A nanobody for the DUF2283 domain protein of Polycladomyces

The target is a DUF2283 domain-containing protein from Polycladomyces, and the sequence used here may be only one domain of it. The binder is a nanobody of 114 residues. Every structure here is a prediction, and every outcome comes from scoring the modelled interface, not from a measurement; whether any of these designs really binds is unknown.

Target sequence: MKAQVTYDDYAGMGYIYFTPPTPGCVVKTVELEVNSDLMLDFDRNGRLVGIELGGKTSDRLKEWAGRNHIFEKHFHHDKGYFFRFMMTDLPHTLQYAVVEHVVFHFKDDRYNDFIGIDLYDIDQYSESFLVGN

Starting nanobody sequence: QVQLVESGGGLVQAEGSLRLSCLVSGDVSGLGSIGWYRQAPGKQREFVARILFDVMISYADSVRGRFTISKDNSKKTLYLQMGSLQPEDTAVYYCRLMFRGDYWGQGTQVTVSS

Computed backbone of the complex, before any changes:
């Protein structure tokens, strides 16, 4: 079984799956506008199915390699339920990048220190895959 | 430092074939995430094909079945075998590598005439 988080120490690159990996499912990849070391993988239906992290952007992900069920389910009274993965505590000086119904969290004001992600379109994702319950 | 140099572009008739090469130079062993993108005049750069962690190959739907991505680690070279070429495949083709950072080549022109 492939882990949800993969990290290649030699390449300095990691990957997070948001859906079980399926050969041929990724039909489009794009850079995150604020950080080109973060690539967004989409399936044919426009669902974000994974992200690729390189360079310094991937530094925190190394300790998560091989893990599954890394998300938690949360509720925002304005936006409803969402799935959240955070690699560190939220600092009070947090930066965000938003793509569709996905929020990318950074600790620094230059969008280099990626620390987590929120998935708000929860009906497109499997809770058992992301959370494990 | 890592450098990517594309070659193999050119002018070809419709239904023809070309093979693009991307030579990777620098201190690399293994090729984290490496692939091909293209940009036609007046359009945004679009994904063509990718090899992730040596095992997961992905193709854009527009090229699936006609293009084959492969690599030769001993030559540090990524290939794109393009068959059944059509005029809409005309573009500058770029090699891209994610390995300790994001690297792009300078591109090679492919022109498909009818």
């Amino acid at each position: 079984m492939k882990a949800q988080v993969t990290y290649d120490d030699y390449a300095g690159m990691g990957y997070i799956y948001f859906t079980p990996p399926t050969p041929g499912c990724v039909v489009k990849t794009v850079e995150l506008e604020v950080n080109s070391d973060l690539m967004l993988d989409f399936d044919r239906n426009g669902r974000l199915v994974g992200i690729e992290l390189g360079g310094k952007t991937s530094d925190r992900l190394k300790e998560w390699a091989g893990r599954n069920h890394i998300f938690e389910k949360h509720f925002h009274h304005d936006k409803g339920y969402f799935f959240r993965f955070m690699m560190t505590d939220l600092p009070h000086t947090l930066q965000y990048a938003v793509v569709e119904h996905v929020v990318f969290h950074f600790k620094d004001d230059r969008y280099n220190d990626f620390i987590g992600i929120d998935l708000y379109d929860i009906d497109q994702y499997s809770e058992s895959f992301l959370v494990g319950n | 430092q890592v450098q990517l140099v594309e070659s193999g572009g050119g002018l070809v008739q419709a239904e023809g074939s070309l093979r693009l090469s991307c030579l990777v130079s620098g201190d690399v062993s293994g090729l984290g995430s490496i692939g091909w993108y293209r940009q036609a005049p007046g359009k945004q750069r679009e994904f063509v094909a990718r090899i992730l962690f040596d095992v997961m190959i992905s193709y854009a739907d527009s090229v699936r079945g006609r293009f084959t991505i492969s690599k030769d680690n001993s030559k540090k070279t990524l290939y794109l075998q393009m068959g059944s070429l059509q005029p809409e495949d005309t573009a500058v083709y770029y090699c891209r590598l994610m390995f300790r950072g994001d690297y792009w080549g300078q591109g090679t022109q492919v022109t498909v005439s009818s």

Residues are numbered sequentially along each chain. The site on the target is a patch of strands and their connecting loops. Tyr10, Ala11, Met13 and Tyr15 offer aromatic and nonpolar surface, while Glu31, Asp41 and Glu52 make much of the rest acidic. In the starting model, the binder's Phe53 in CDR2 lay on target Thr6, Asp8, Met13 and Tyr15, and its Arg50 formed salt bridges with target Asp41 and Glu52. CDR3 covered the stretch around target Tyr10, Ala11 and Met13.

The opening step paired two swaps, S33W in CDR1 and S58V in CDR2. Ser33 had packed on target Met13 and hydrogen-bonded to target Glu52; Ser58 had packed on target Val26. The predicted effect was strongly negative, and the starting design remained the current lead. The model gave no reliable placement, so new contacts cannot be read. Tryptophan's bulk at a small polar position may have been a problem, but the pair leaves the cause unresolved.

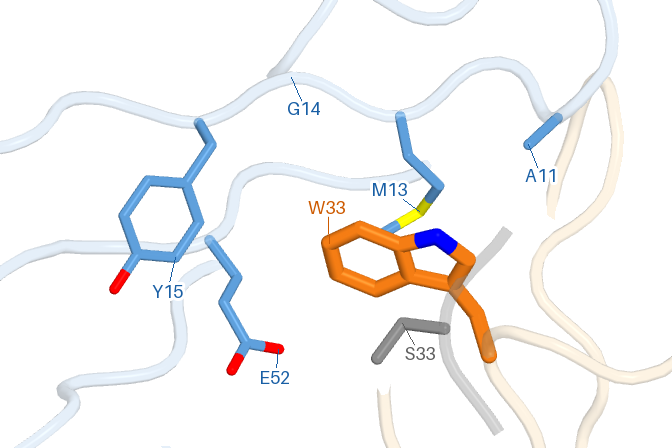
S33W in close-up, with the old side chain in gray, the new one in orange and target residues Ala11, Met13, Gly14, Tyr15 and Glu52 in blue. Dashes in these pictures mark polar contacts in a single prediction; the text goes by what most predictions agree on, which may be fewer bonds.

Next came F99L in CDR3. Phe99 had packed on target Tyr10 and Ala11. The swap came out far behind in the prediction, and the current lead did not change. The leucine version had no dependable pose; one plausible reason is that leucine is nonpolar but lacks the aromatic ring that Phe99 set against Tyr10.

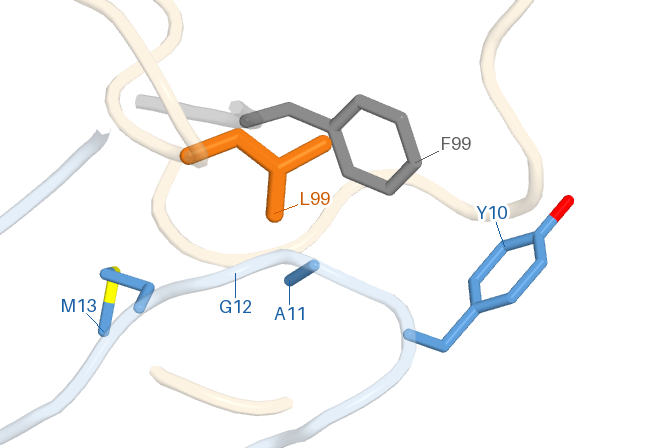
F99L laid onto the earlier design's pose, with target residues Tyr10, Ala11, Gly12 and Met13.

The following step was G101H, also in CDR3. Gly101 had made only slight contact with target Asp37 and Gly55. Histidine here was predicted to be very harmful, so glycine stayed. No trustworthy contacts emerged for His101; a likely reason is that there was little room for a side chain so close to the target.

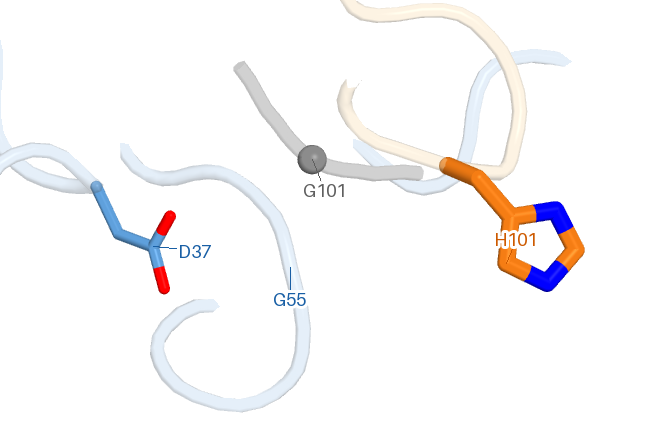
G101H in close-up, with target residues Asp37 and Gly55.

Another step combined S33V in CDR1 with F99N in CDR3. Ser33 still had its packing on target Met13 and its hydrogen bond to target Glu52, and Phe99 its packing on Tyr10 and Ala11. Together the swaps fell far behind in the prediction and were dropped. The binding pose was again uncertain. Valine cannot make a side-chain hydrogen bond and asparagine has no aromatic ring, so either loss could have contributed; the step does not separate them.

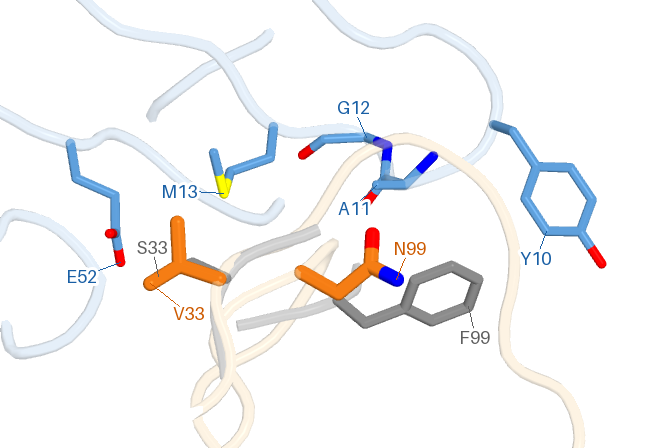
S33V and F99N laid onto the earlier design's pose, with target residues Tyr10, Ala11, Gly12, Met13 and Glu52.

Then D27P in CDR1 was joined to L52A in CDR2. Asp27 had only grazed target Tyr10, whereas the binder's Leu52 had packed on target Tyr15. The predicted effect was heavily negative, and the current lead stood. No firm pose was found for the pair. Alanine offers less nonpolar surface to Tyr15, which may matter, but the share owed to proline is unknown.

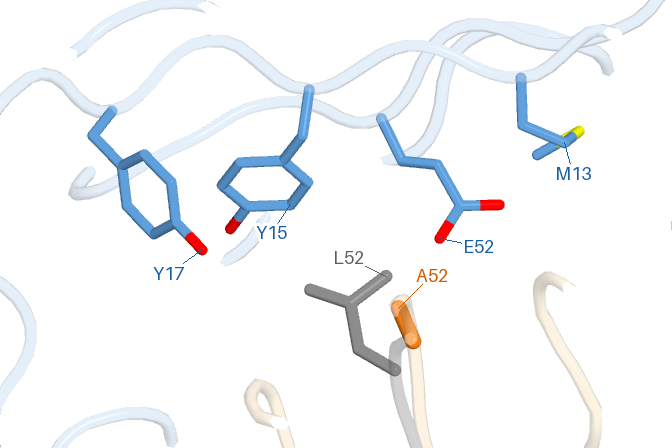
L52A in close-up, with target residues Met13, Tyr15, Tyr17 and Glu52.

Position 52 was then changed alone, with L52Y. The leucine being replaced had the same packing on target Tyr15. Tyrosine was predicted to be very harmful, and Leu52 was kept. The model could not place this version with confidence either; the larger, more polar side chain may simply fit poorly there.

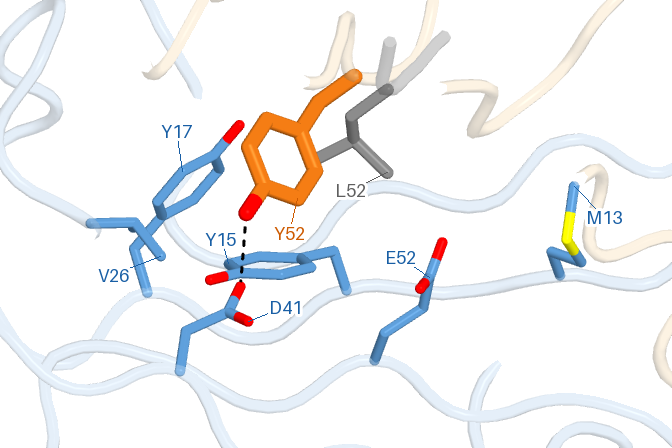
L52Y in close-up, with target residues Met13, Tyr15, Tyr17, Val26, Asp41 and Glu52.

R100L followed in CDR3. The side chain of Arg100 had hydrogen-bonded to the backbone of target Tyr10, and its own backbone had bonded to that of target Ala11. The swap came out far behind in the prediction, leaving the lead unchanged. Its pose was unreliable, but leucine's side chain cannot form hydrogen bonds, a probable part of the loss.

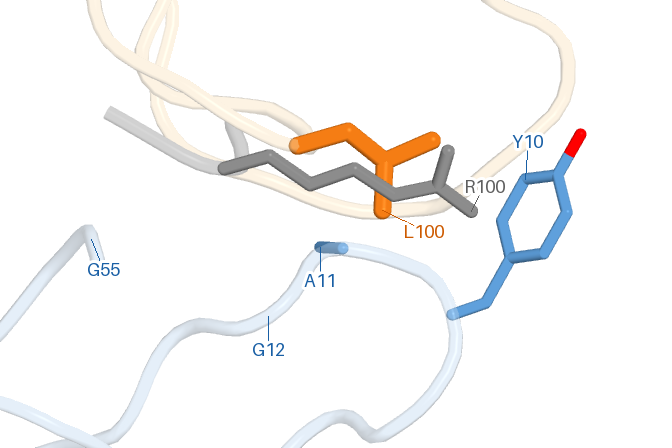
R100L in close-up, with target residues Tyr10, Ala11, Gly12 and Gly55.

The next swap was M98H, in the middle of CDR3. Met98 had packed on target Met13, Asp37, Glu52 and Gly54. The predicted effect was positive, and M98H became the current lead. His98 kept all that packing and added a hydrogen bond to target Glu52, although the binder's Trp104 lost its bond to target Glu31. A polar ring plausibly suits this mix of nonpolar and acidic neighbors better than methionine does.

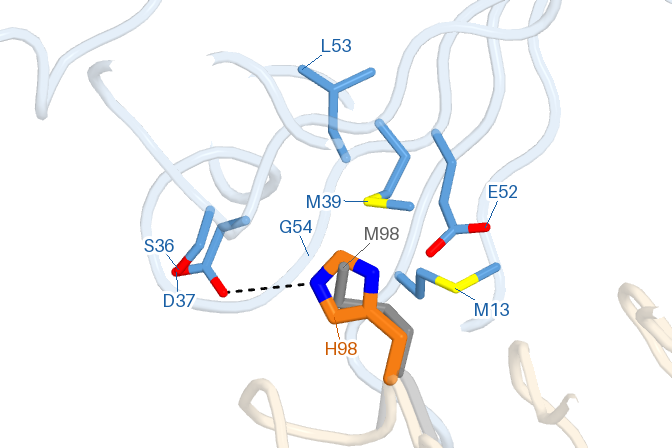
M98H in close-up, with target residues Met13, Ser36, Asp37, Met39, Glu52, Leu53 and Gly54.

V55G came next, in CDR2, where Val55 had no steady contact with the target. It came out far ahead in the prediction and was carried forward as the new lead. Gly55 touched nothing either, but its neighbors shifted: Phe53 gained packing on target Tyr7, and the backbone of Asp54 bonded to target Lys2, while Arg50 lost its salt bridge with target Glu52. Glycine may let the loop settle more closely, though the contacts do not prove it.

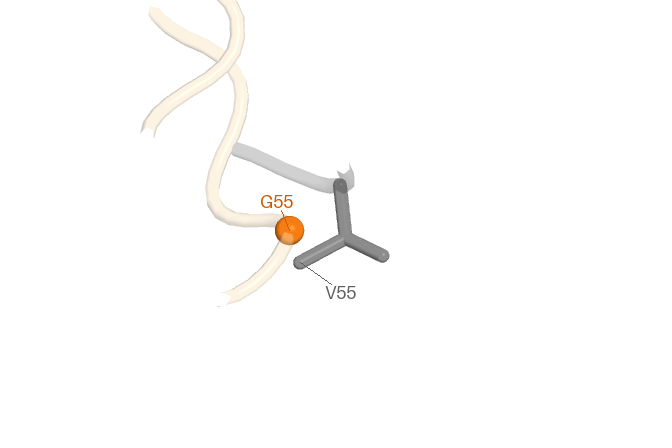
V55G in close-up, where no target residue lies near enough to be drawn.

Position 98 was revisited with H98Y. In the current lead, His98 packed on target Met13 and hydrogen-bonded to target Glu52. Tyrosine was predicted to be harmless, with no real change, so histidine stayed. Tyr98 packed on Met13 and Gly54 and bonded to the backbone of target Gly55. It too combines a ring with a polar group, which may be why the two were level.

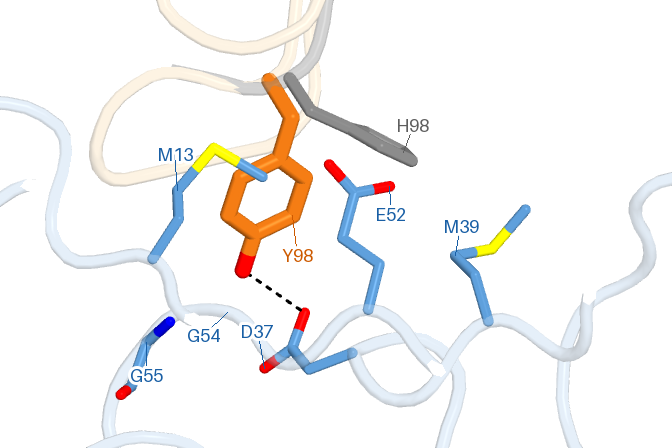
H98Y in close-up, with target residues Met13, Asp37, Met39, Glu52, Gly54 and Gly55.

S29G in CDR1 and D102Q in CDR3 were made together. Ser29 had packed on and hydrogen-bonded to target Tyr10; Asp102 had sat near target Glu31, like charge facing like. The pair was predicted to be helpful, and both swaps entered the current lead. Gly29 kept only a trace of contact with Tyr10, but the binder's Asp27 now bonded to it, and Gln102 packed on target Ser36. Removing a negative charge near Glu31 may have helped, yet neither swap can be credited alone.

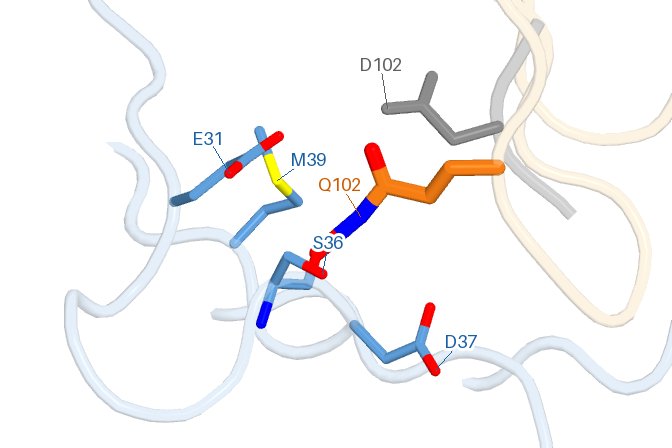
D102Q in close-up, with target residues Glu31, Ser36, Asp37 and Met39.

F99Y then altered the CDR3 residue packed on target Tyr10 and Ala11. The prediction put it level with the current lead, and Phe99 was retained. Tyr99 packed on the same two residues, though Asp27 lost its hydrogen bond to Tyr10. Keeping the aromatic ring probably explains the tolerance.

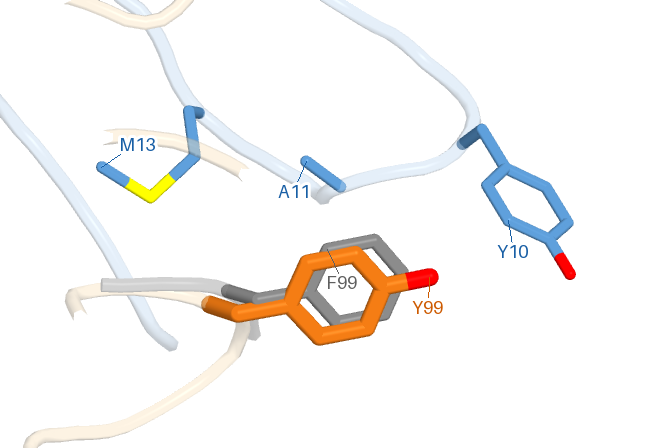
F99Y in close-up, with target residues Tyr10, Ala11 and Met13.

D27I tested that CDR1 position, where Asp27 hydrogen-bonded to target Tyr10. This swap, too, was predicted to be harmless without being helpful, and it was not carried forward. Ile27 had no steady contact, but the backbone of neighboring Val28 bonded to Tyr10 instead, which may have made up for the loss.

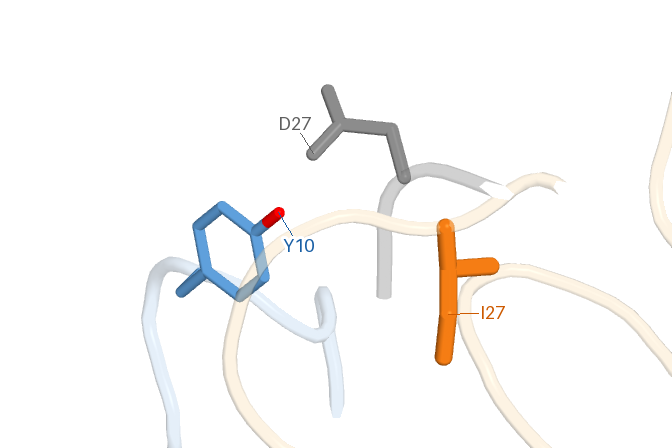
D27I in close-up, with target residue Tyr10.

S33N changed the CDR1 serine that hydrogen-bonded to target Glu52. It came out behind in the prediction, and Ser33 stayed. Asn33 kept that bond and packed on target Met13 and Glu52, while the binder's Arg96 traded its salt bridge with target Glu31 for one with Glu52. These contacts do not explain the drop; the larger side chain may have disturbed its surroundings.

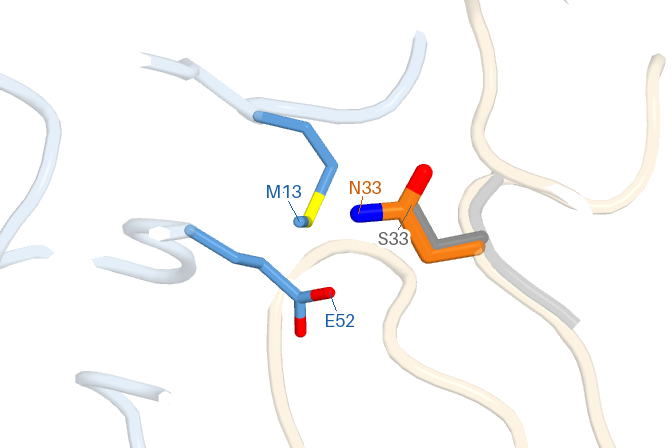
S33N in close-up, with target residues Met13 and Glu52.

The last step paired L52Q with S58K, both in CDR2. Leu52 had packed on target Tyr15 and Glu52, and Ser58 on target Val26. The predicted effect was strongly negative, and neither swap was kept. Yet Gln52 still packed on Tyr15 and bonded to target Tyr17, while Lys58 gained a salt bridge with target Asp41. The added polar contacts evidently did not rescue the prediction; losing a nonpolar side chain at 52 may be one reason.

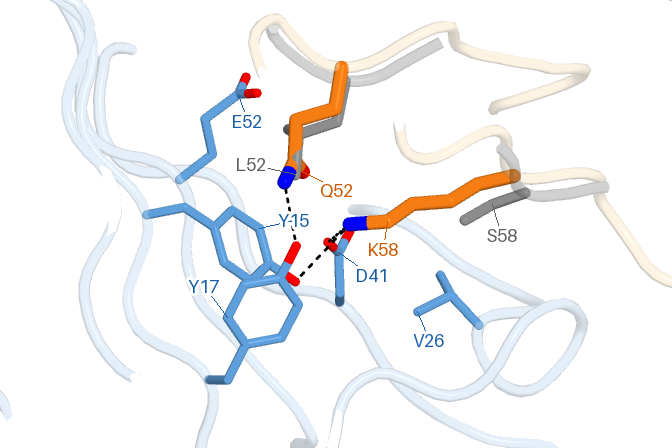
L52Q and S58K in close-up, with target residues Tyr15, Tyr17, Val26, Asp41 and Glu52.

The best design overall is therefore the lead that carried M98H, V55G, S29G and D102Q, predicted to be far better than the start, with a confidently modelled interface.

Final nanobody sequence: QVQLVESGGGLVQAEGSLRLSCLVSGDVGGLGSIGWYRQAPGKQREFVARILFDGMISYADSVRGRFTISKDNSKKTLYLQMGSLQPEDTAVYYCRLHFRGQYWGQGTQVTVSS

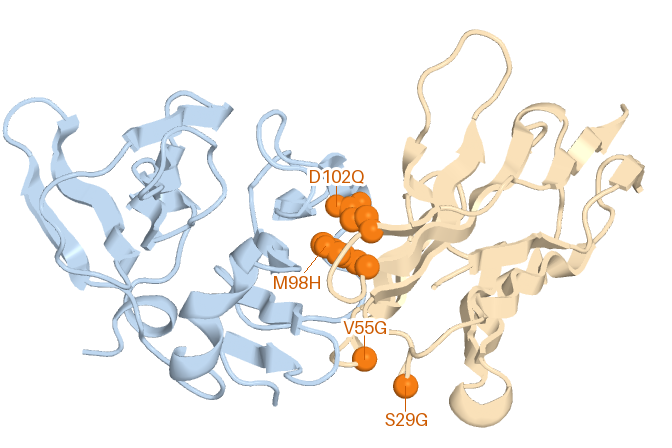
The whole final complex, with the target in pale blue, the binder in pale orange and the side chains that differ from the start as orange spheres.

What this target wants from a binder, as far as the predictions show, is an aromatic residue at 99 against Tyr10 and Ala11: phenylalanine and tyrosine were level, while leucine fell far behind. They favor leucine at 52 over tyrosine, with alanine and glutamine also failing, though only in pairs. At 98, a ring with a polar group suits the ground between Met13 and Glu52. Arg100 should stay for its hold on the Tyr10 backbone, and 101 should remain glycine. Serine is the safer choice at 33, since asparagine was worse and the larger or nonpolar options failed in company. Glycine is strongly favored at 55. Arg50 and Arg96 meet the acidic residues and Phe53 covers the nonpolar patch; none of the three was varied, so their importance is inferred from contacts alone. Position 27 looks forgiving of isoleucine. Avoid negative charge beside Glu31, with the caution that D102Q was only seen alongside S29G, and do not take extra polar contacts as a sign of a better design.